The target was a DUF551 domain-containing protein from Acinetobacter, possibly a single domain of it.

Target sequence: MSEWISVKDQLPDDGEKVLVFILDTIACAEKDKVFGFIDVLTGEALRSDLITHWRPQVEPPKPKNLIDSFIADGGFDKAINEVK

Starting minibinder: NLKKEFKRMKRLIKRIEKMYDKMSKEDKKSFDRLKKMFKQLEKAYKDVEKEVKKYAHSHSKMKELAKKLAIVAALLLMIRQQMKQMLLYNWLNQ

The predicted pose of the binder on its target:
Amino acid sequence: MSEWISVKDQLPDDGEKVLVFILDTIACAEKDKVFGFIDVLTGEALRSDLITHWRPQVEPPKPKNLIDSFIADGGFDKAINEVK
Amino acid sequence: NLKKEFKRMKRLIKRIEKMYDKMSKEDKKSFDRLKKMFKQLEKAYKDVEKEVKKYAHSHSKMKELAKKLAIVAALLLMIRQQMKQMLLYNWLNQ
Repeated sequence: MSEWISVKDQLPDDGEKVLVFILDTIACAEKDKVFGFIDVLTGEALRSDLITHWRPQVEPPKPKNLIDSFIADGGFDKAINEVK
Repeated sequence: NLKKEFKRMKRLIKRIEKMYDKMSKEDKKSFDRLKKMFKQLEKAYKDVEKEVKKYAHSHSKMKELAKKLAIVAALLLMIRQQMKQMLLYNWLNQ
């Protein structure tokens, strides 16, 4: 099992998909040759001075699609009509 | 600031569009539907924003408009959550 690796000890290879530990929380990132760790959600470089550890990315279970239920109930249509 | 949140949403949509061709048929369908919902919400937001400017000194009208903006914010958050999950899931499976 992979442990969290300190950035002081080792950095991941460029292009590697990783989890990073940043400000006591976890973010999904890709290692970039030029920009360090790129946040997957924003596409922006994370501040490298705030990252302490990383580990290889893990495959998550398929996420629950909560909005499909809301759409099926007509909830979005009802809510958007309240704004009109 | 809802303006900033709509701008962030447009950037998120562009990031998903870069992987669209590699997405499953199910995910493509869901994404297209979420984009339509986002466009409807953006139009509704712009209409509310115009009314805010028009009725800026009417206390009762501004109370009504604040309720509408709260609904816009809630719907935007719901759409954003689904799109974030879609981006991460598809990114991990490439």

The site spanned the target's strands and the loop around Val40 and Leu41, a proline-rich stretch from Pro60 to Pro63, and a hydrophobic helical face from Ile67 to Val83. The binder's third helix ran along all of these, its second lay against the helical face, and its first reached the Val40 loop. All structures and outcomes here reflect a computational model's view of the interface, not laboratory measurements.

## Step 1: L87P

With L87P in place, the target was predicted to be engaged worse than by the current lead, the starting design. Binder Leu87 had rested against target Leu41, whereas the variant could not be placed reliably. Proline lacks a backbone NH and may have disrupted helix 3. The mutation was dropped.

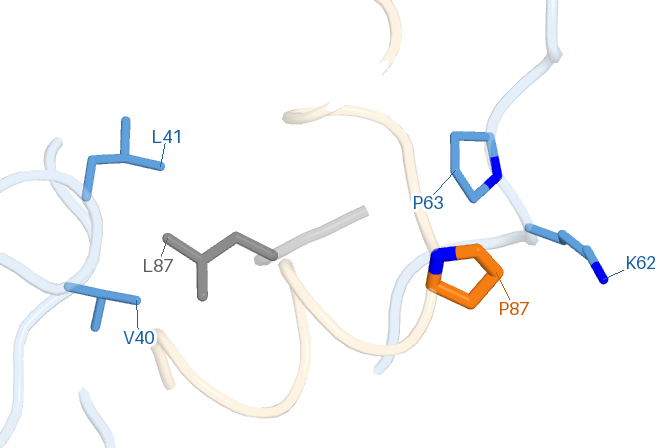
L87P laid onto the earlier design's pose, with the old side chain gray, the new one orange, and target Val40, Leu41, Lys62 and Pro63 blue. Each close-up shows one of several predicted models, with close polar atoms joined by dashes; the text counts only contacts that most of the models share.

## Step 2: L92P

For mutation L92P, the predicted binding call was essentially unchanged. Proline kept the leucine's contacts with target Gln57 and Pro60, though binder Glu26 lost its salt bridge to target Lys62. So near the end of helix 3, there was probably little structure for a proline to disturb. The current lead stayed.

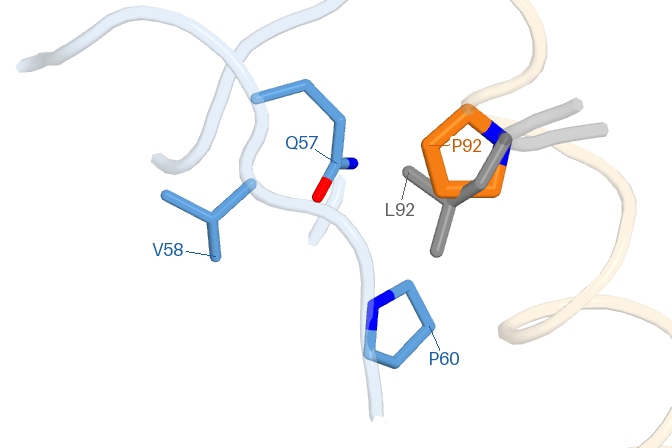
L92P beside target Gln57, Val58 and Pro60.

## Step 3: R33K, A66K, I71K

As for R33K, A66K and I71K, predicted binding was largely unaffected. Binder Lys33 formed a salt bridge with target Asp68, while binder position 66 still had no steady partner. Binder Lys71 traded packing against target Ala79 and Val83 for a salt bridge with target Glu82. Gains and losses may have cancelled, and nothing was kept.

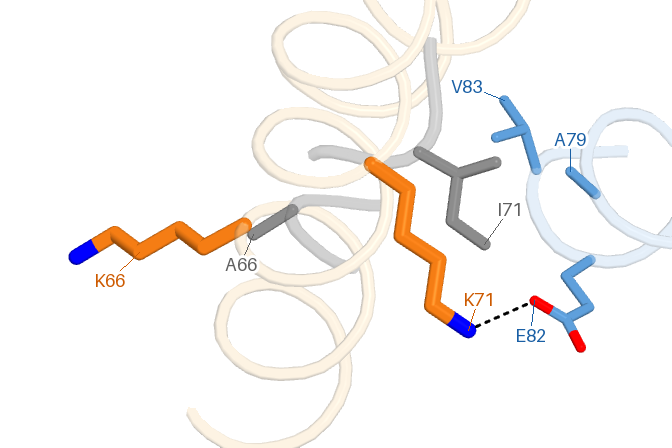
I71K and A66K, shown with target Ala79, Glu82 and Val83.

## Step 4: M78L

In the M78L variant, modelled recognition of the target was intact. Binder Met78, in helix 3, had touched target Ile67 and Phe70. The shorter leucine reached only Phe70, which apparently sufficed. Methionine stayed in the current lead.

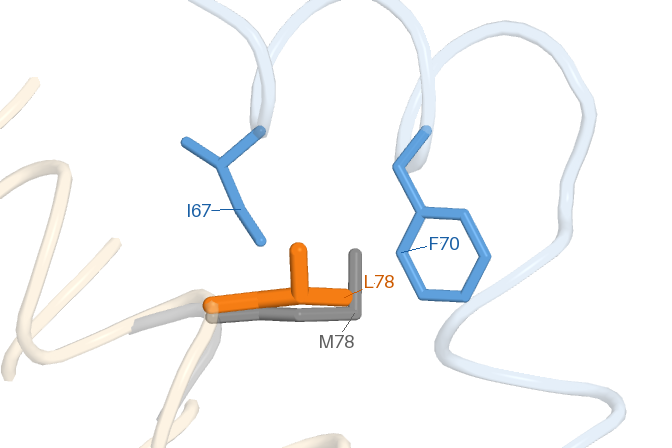
M78L with target Ile67 and Phe70.

## Step 5: L75S, Y89V, W91I

With L75S, Y89V and W91I in place, predicted engagement was worse than for the current lead. Binder Leu75 had sat among target Phe70, Phe76, Ala79 and Ile80, and binder Tyr89 against target Lys62 and Pro63. Binder Trp91 had covered the strands, hydrogen bonding to target Glu30. No dependable arrangement emerged for the variant, which was discarded. Shrinking these helix 3 side chains plausibly removed too much packing, but their effects could not be separated.

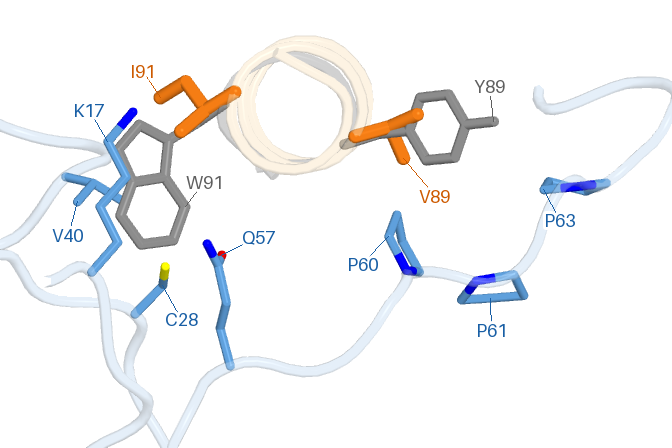
W91I and Y89V with target Lys17, Cys28, Val40, Gln57, Pro60, Pro61 and Pro63.

## Step 6: M37Y, I71K, Q82T

Mutations M37Y, I71K and Q82T drew a computed binding call about level with the current lead. In helix 2, binder Tyr37 retained target Ile71 and Phe76 but lost Ile67. Binder Lys71 again paired with target Glu82, while binder Thr82 gave up the longer glutamine's contacts with target Asn65 and Ile67. The exchange appeared even and was not carried forward.

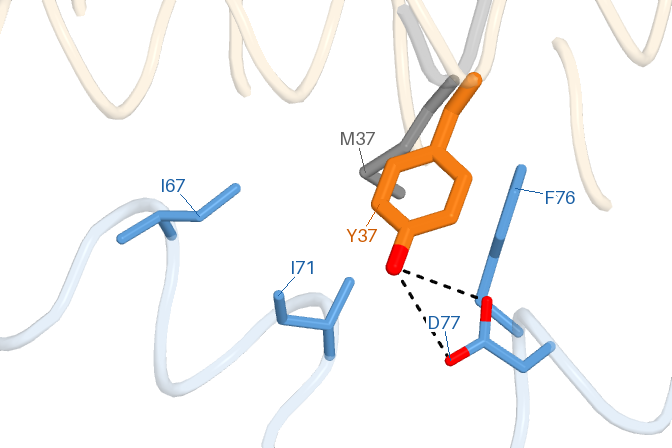
M37Y near target Ile67, Ile71, Phe76 and Asp77.

## Step 7: L34H

On the matter of L34H, expected binding hardly moved. Binder Leu34, in helix 2, had leaned on target Ile67, whereas the more polar histidine only grazed target Ile71. The leucine contact seemed dispensable in this background. The current lead stood.

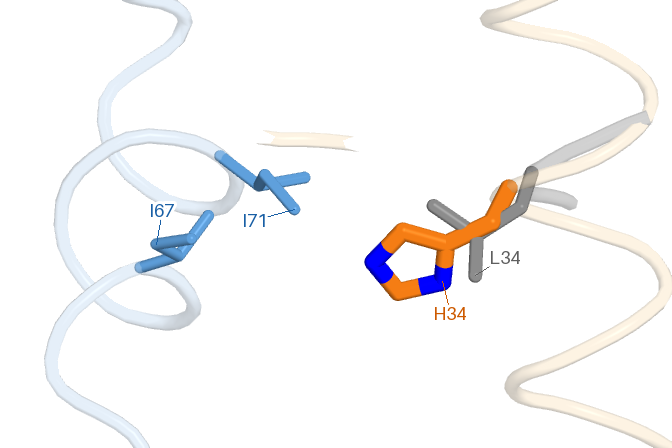
L34H with target Ile67 and Ile71.

## Step 8: L92A

In the L92A variant, predicted recognition of the target was better. Binder Ala92 still touched target Pro60, and a hydrogen bond from its backbone to target Gln57 replaced the leucine's packing there. A small side chain may have let the end of helix 3 settle in a way that leucine and proline had not. Although binder Leu34 and Met37 lost touch with target Ile67, this became the current lead.

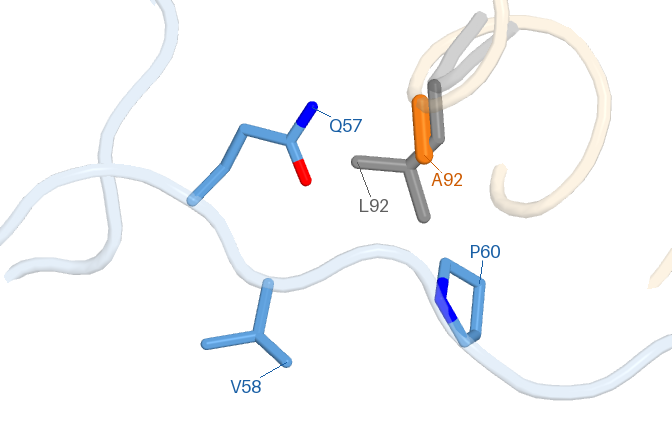
L92A beside target Gln57, Val58 and Pro60.

## Step 9: S30L, L41I, K67R

With S30L, L41I and K67R in place, the target was predicted to be engaged better than by the current lead. Binder Leu30 lay against target Asn65 and Ile67, where serine had made no lasting contact. At binder position 41, packing shifted from target Ile80 to Phe76, and binder Arg67 gained a salt bridge to target Glu82. Binder Leu34 and Met37 also regained target Ile67. Fuller hydrophobic cover from helix 2 and the new charge pair could each have helped. All three mutations were carried forward.

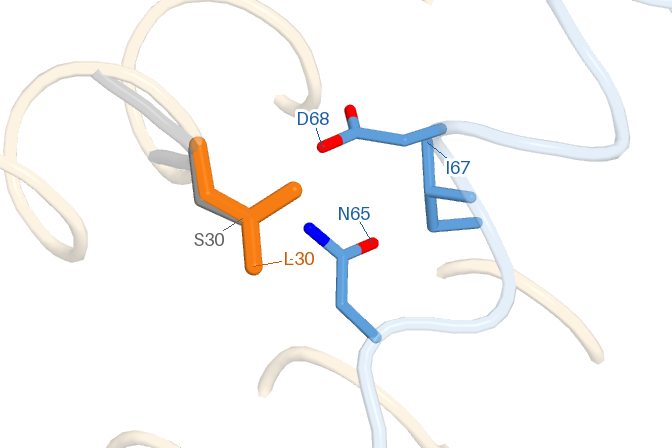
S30L with target Asn65, Ile67 and Asp68.

## Step 10: L30M, K68F, Q85V

For mutations L30M, K68F and Q85V, the predicted binding call was weaker than for the current lead. Binder Met30 kept target Ile67 but lost Asn65. Binder Phe68 still touched target Val83, without the lysine's hydrogen bond to its backbone, and binder Val85 remained against target Pro63. Binder Gln82 also lost its hydrogen bond to the backbone of target Lys64. These losses may have added up, and the set was dropped.

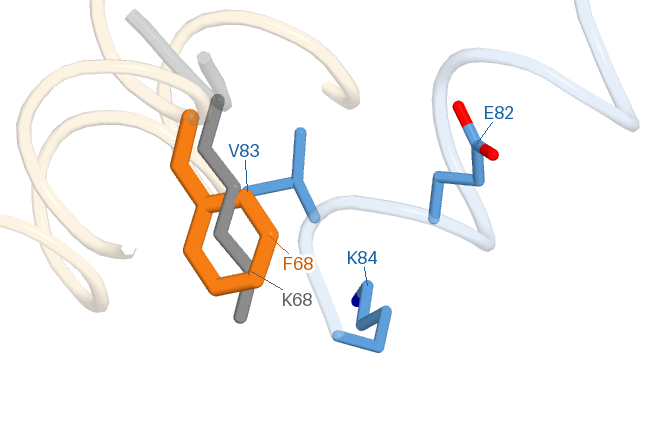
K68F near target Glu82, Val83 and Lys84.

## Step 11: Y89K

In the case of Y89K, predicted binding suffered greatly. In the current lead, binder Tyr89 lay along target Pro60, Pro61, Lys62 and Pro63. Lysine found no stable contact, and binder Leu30 lost its packing too. Aromatic rings fit well against prolines, and a flexible, charged chain probably could not supply that flat surface. Tyrosine was retained.

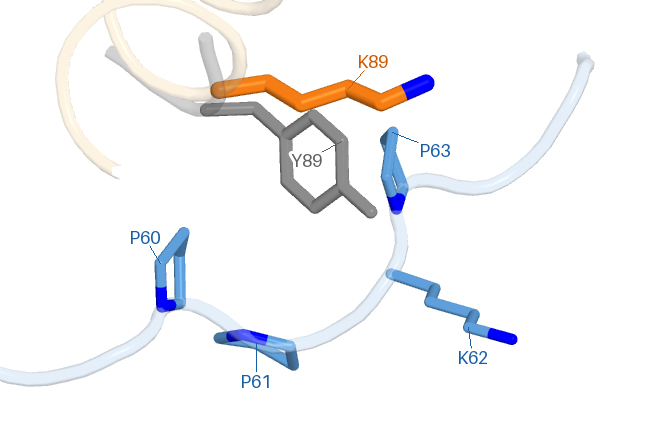
Y89K with target Pro60, Pro61, Lys62 and Pro63.

## Step 12: R11V, I71V, L75Y

In the variant carrying R11V, I71V and L75Y, modelled recognition was poorer. Binder position 11, in helix 1, lost its salt bridge to target Glu44, and binder Val71 kept target Val83 but not Ala79. Binder Tyr75 touched target Phe76 and Ala79 but lost Phe70, perhaps fitting that hydrophobic patch less neatly than leucine. Any of these could have contributed, and none was kept.

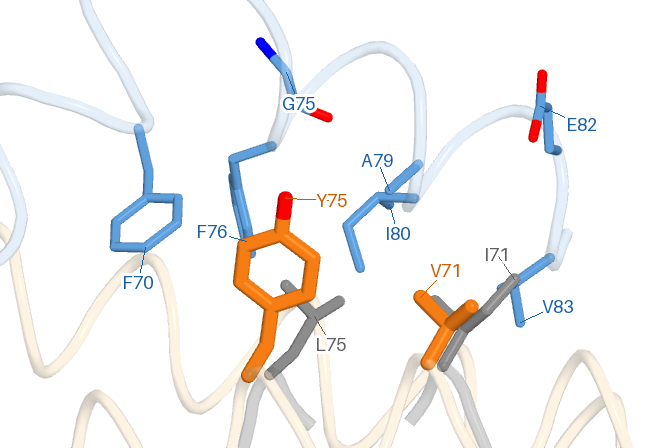
L75Y and I71V with target residues including Phe70, Phe76, Ala79 and Val83.

## Step 13: Y89R

With Y89R in place, computed engagement was far worse than for the current lead. Of the stretch that tyrosine had covered, binder Arg89 touched only target Pro63. Together with Y89K, this suggested a need for the ring, a penalty for positive charge near target Lys62, or both. Tyrosine again stayed.

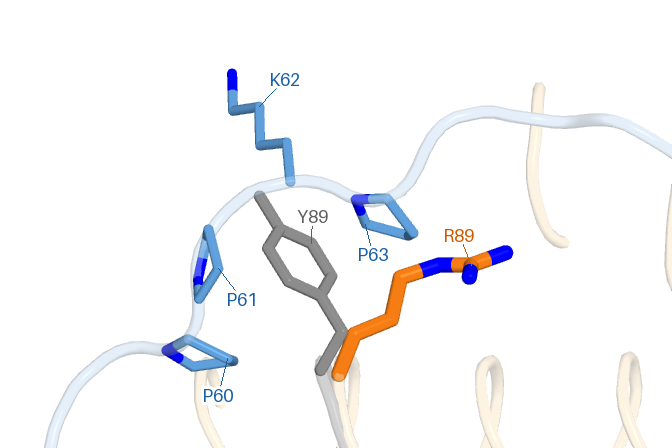
Y89R beside target Pro60 through Pro63.

## Step 14: R33T, Q40I, V48F

Mutations R33T, Q40I and V48F, all in helix 2, improved the predicted binding call. Binder Ile40 kept the glutamine's contact with target Phe76 and added Ile80. Binder Thr33 gave up a salt bridge to target Asp68 and merely brushed target Ile67 and Ile71, while binder Phe48 had no consistent partner. Extra hydrophobic packing by Ile40 was a plausible cause, though it was not tested alone. The variant became the current lead.

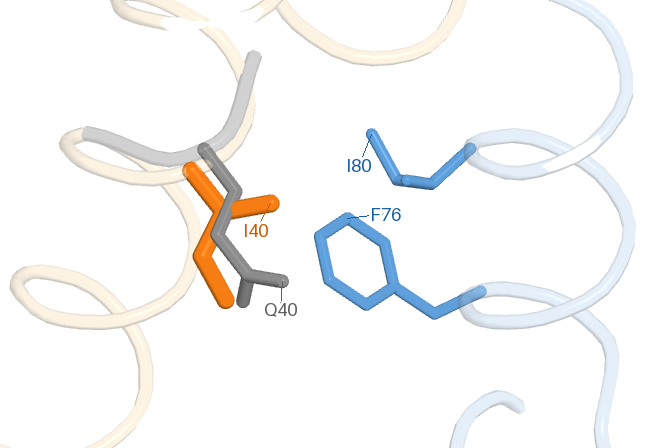
Q40I with target Phe76 and Ile80.

## Step 15: Q94N

On the matter of Q94N, predicted binding was essentially unaffected. The binder's terminal residue hydrogen bonded to target Lys17 through its backbone in both versions, so side-chain length probably mattered little. Glutamine was kept.

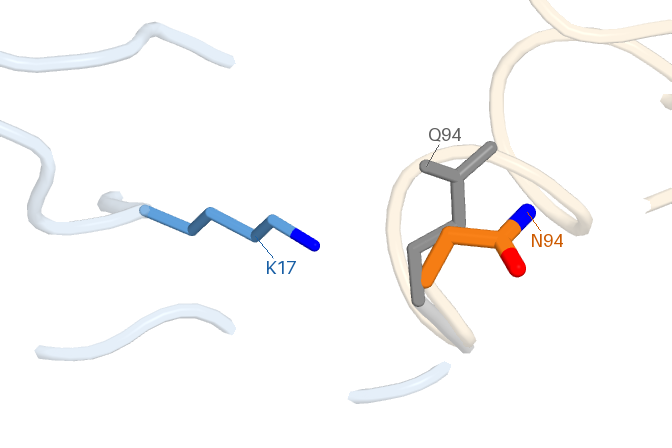
Q94N beside target Lys17.

## Step 16: R15Y, K84R, A92R

In the variant with R15Y, K84R and A92R, predicted recognition was much poorer. Binder Tyr15, in helix 1, lost the arginine's hydrogen bond to the backbone of target Val40 and touched only target Gly43. Binder Arg84 met target Leu41 as lysine had. Binder Arg92 packed against target Gln57 and Pro60 without alanine's backbone hydrogen bond, and neighbouring Trp91 lost its own to target Lys17. Crowding at the helix end and the loss of Arg15 were both possible causes. The set was rejected.

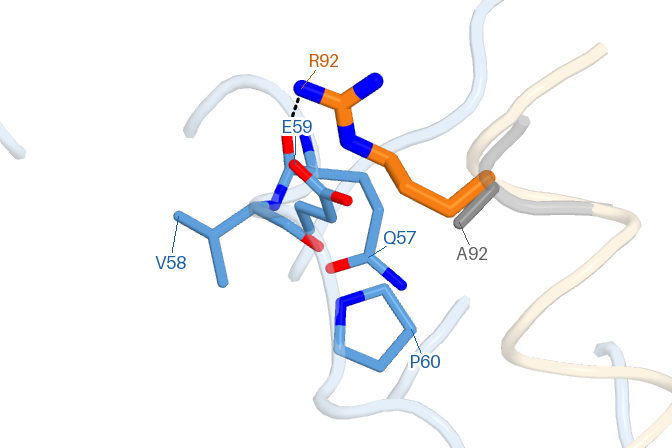
A92R with target Gln57, Val58, Glu59 and Pro60.

## Step 17: R15D, M86Y, L87E

With R15D, M86Y and L87E in place, the target was predicted to be engaged far worse. Binder Asp15 and Glu87 lost their predecessors' contacts with the target's Val40 loop, and binder Lys84 and Leu88 also let go of target Leu41. Binder Tyr86 added hydrogen bonds to the backbone of target Pro63 and Asn65, without rescuing the set. The carboxylates were probably ill suited to a loop bearing hydrophobic side chains and acidic Asp39 and Glu44. The current lead stayed.

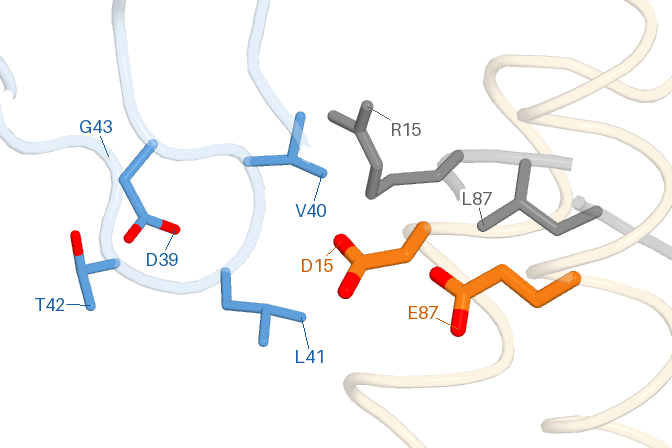
R15D and L87E with target Asp39 through Gly43.

## Step 18: L30E, T33R, I40K

For mutations L30E, T33R and I40K, the computed binding call weakened. Binder Glu30 hydrogen bonded to target Asn65, but lost target Ile67 and sat near the like charge of target Asp68. Binder Arg33 restored the salt bridge to that aspartate, while binder Lys40 kept target Phe76 and lost Ile80. The salt bridge apparently could not offset repulsion and thinner hydrophobic packing. The mutations were dropped.

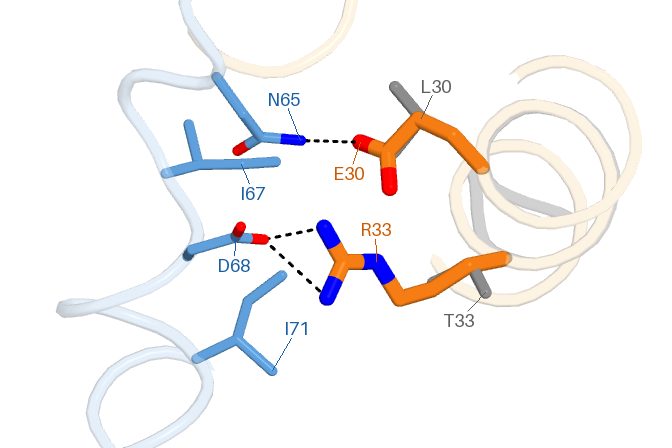
L30E and T33R with target Asn65, Ile67, Asp68 and Ile71.

## Final design

The best design came from step 14 and was predicted to bind far better than the start, with a confidently modelled interface. It carried S30L, R33T, Q40I, L41I, V48F, K67R and L92A.

Final sequence: NLKKEFKRMKRLIKRIEKMYDKMSKEDKKLFDTLKKMFKIIEKAYKDFEKEVKKYAHSHSKMKELARKLAIVAALLLMIRQQMKQMLLYNWANQ

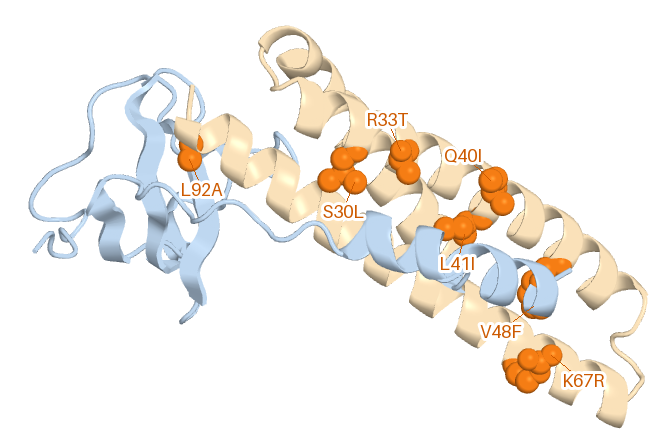
The whole final complex, with the target pale blue, the binder pale orange, and side chains that differ from the start as orange spheres.

## What the predictions favored

Along the target's proline-rich stretch, single mutations gave the clearest guidance: the predictions favored aromatic Tyr89 and small Ala92 on the binder. Nearby, binder Trp91, Leu88 and Leu87 covered the target's strands and Val40 loop, while binder Arg15 and Arg11 supplied polar contacts to that loop.

On the target's helical face, the predictions favored aliphatic side chains at binder positions 30, 40, 41 and 75. At its edge, binder Arg67 paired with target Glu82, and binder Lys68 hydrogen bonded to the target's terminal backbone. These preferences came from grouped mutations and were less certain individually. Binder positions 34, 78 and 94 tolerated the substitutions tried.

The predictions argued against lysine or arginine at binder position 89 and proline within helix 3 at 87. More tentatively, they disfavored replacing binder Arg15, shrinking Leu75 or Trp91, placing arginine at 92, or putting charges at 30, 40 and 87, where the target presented hydrophobic surface.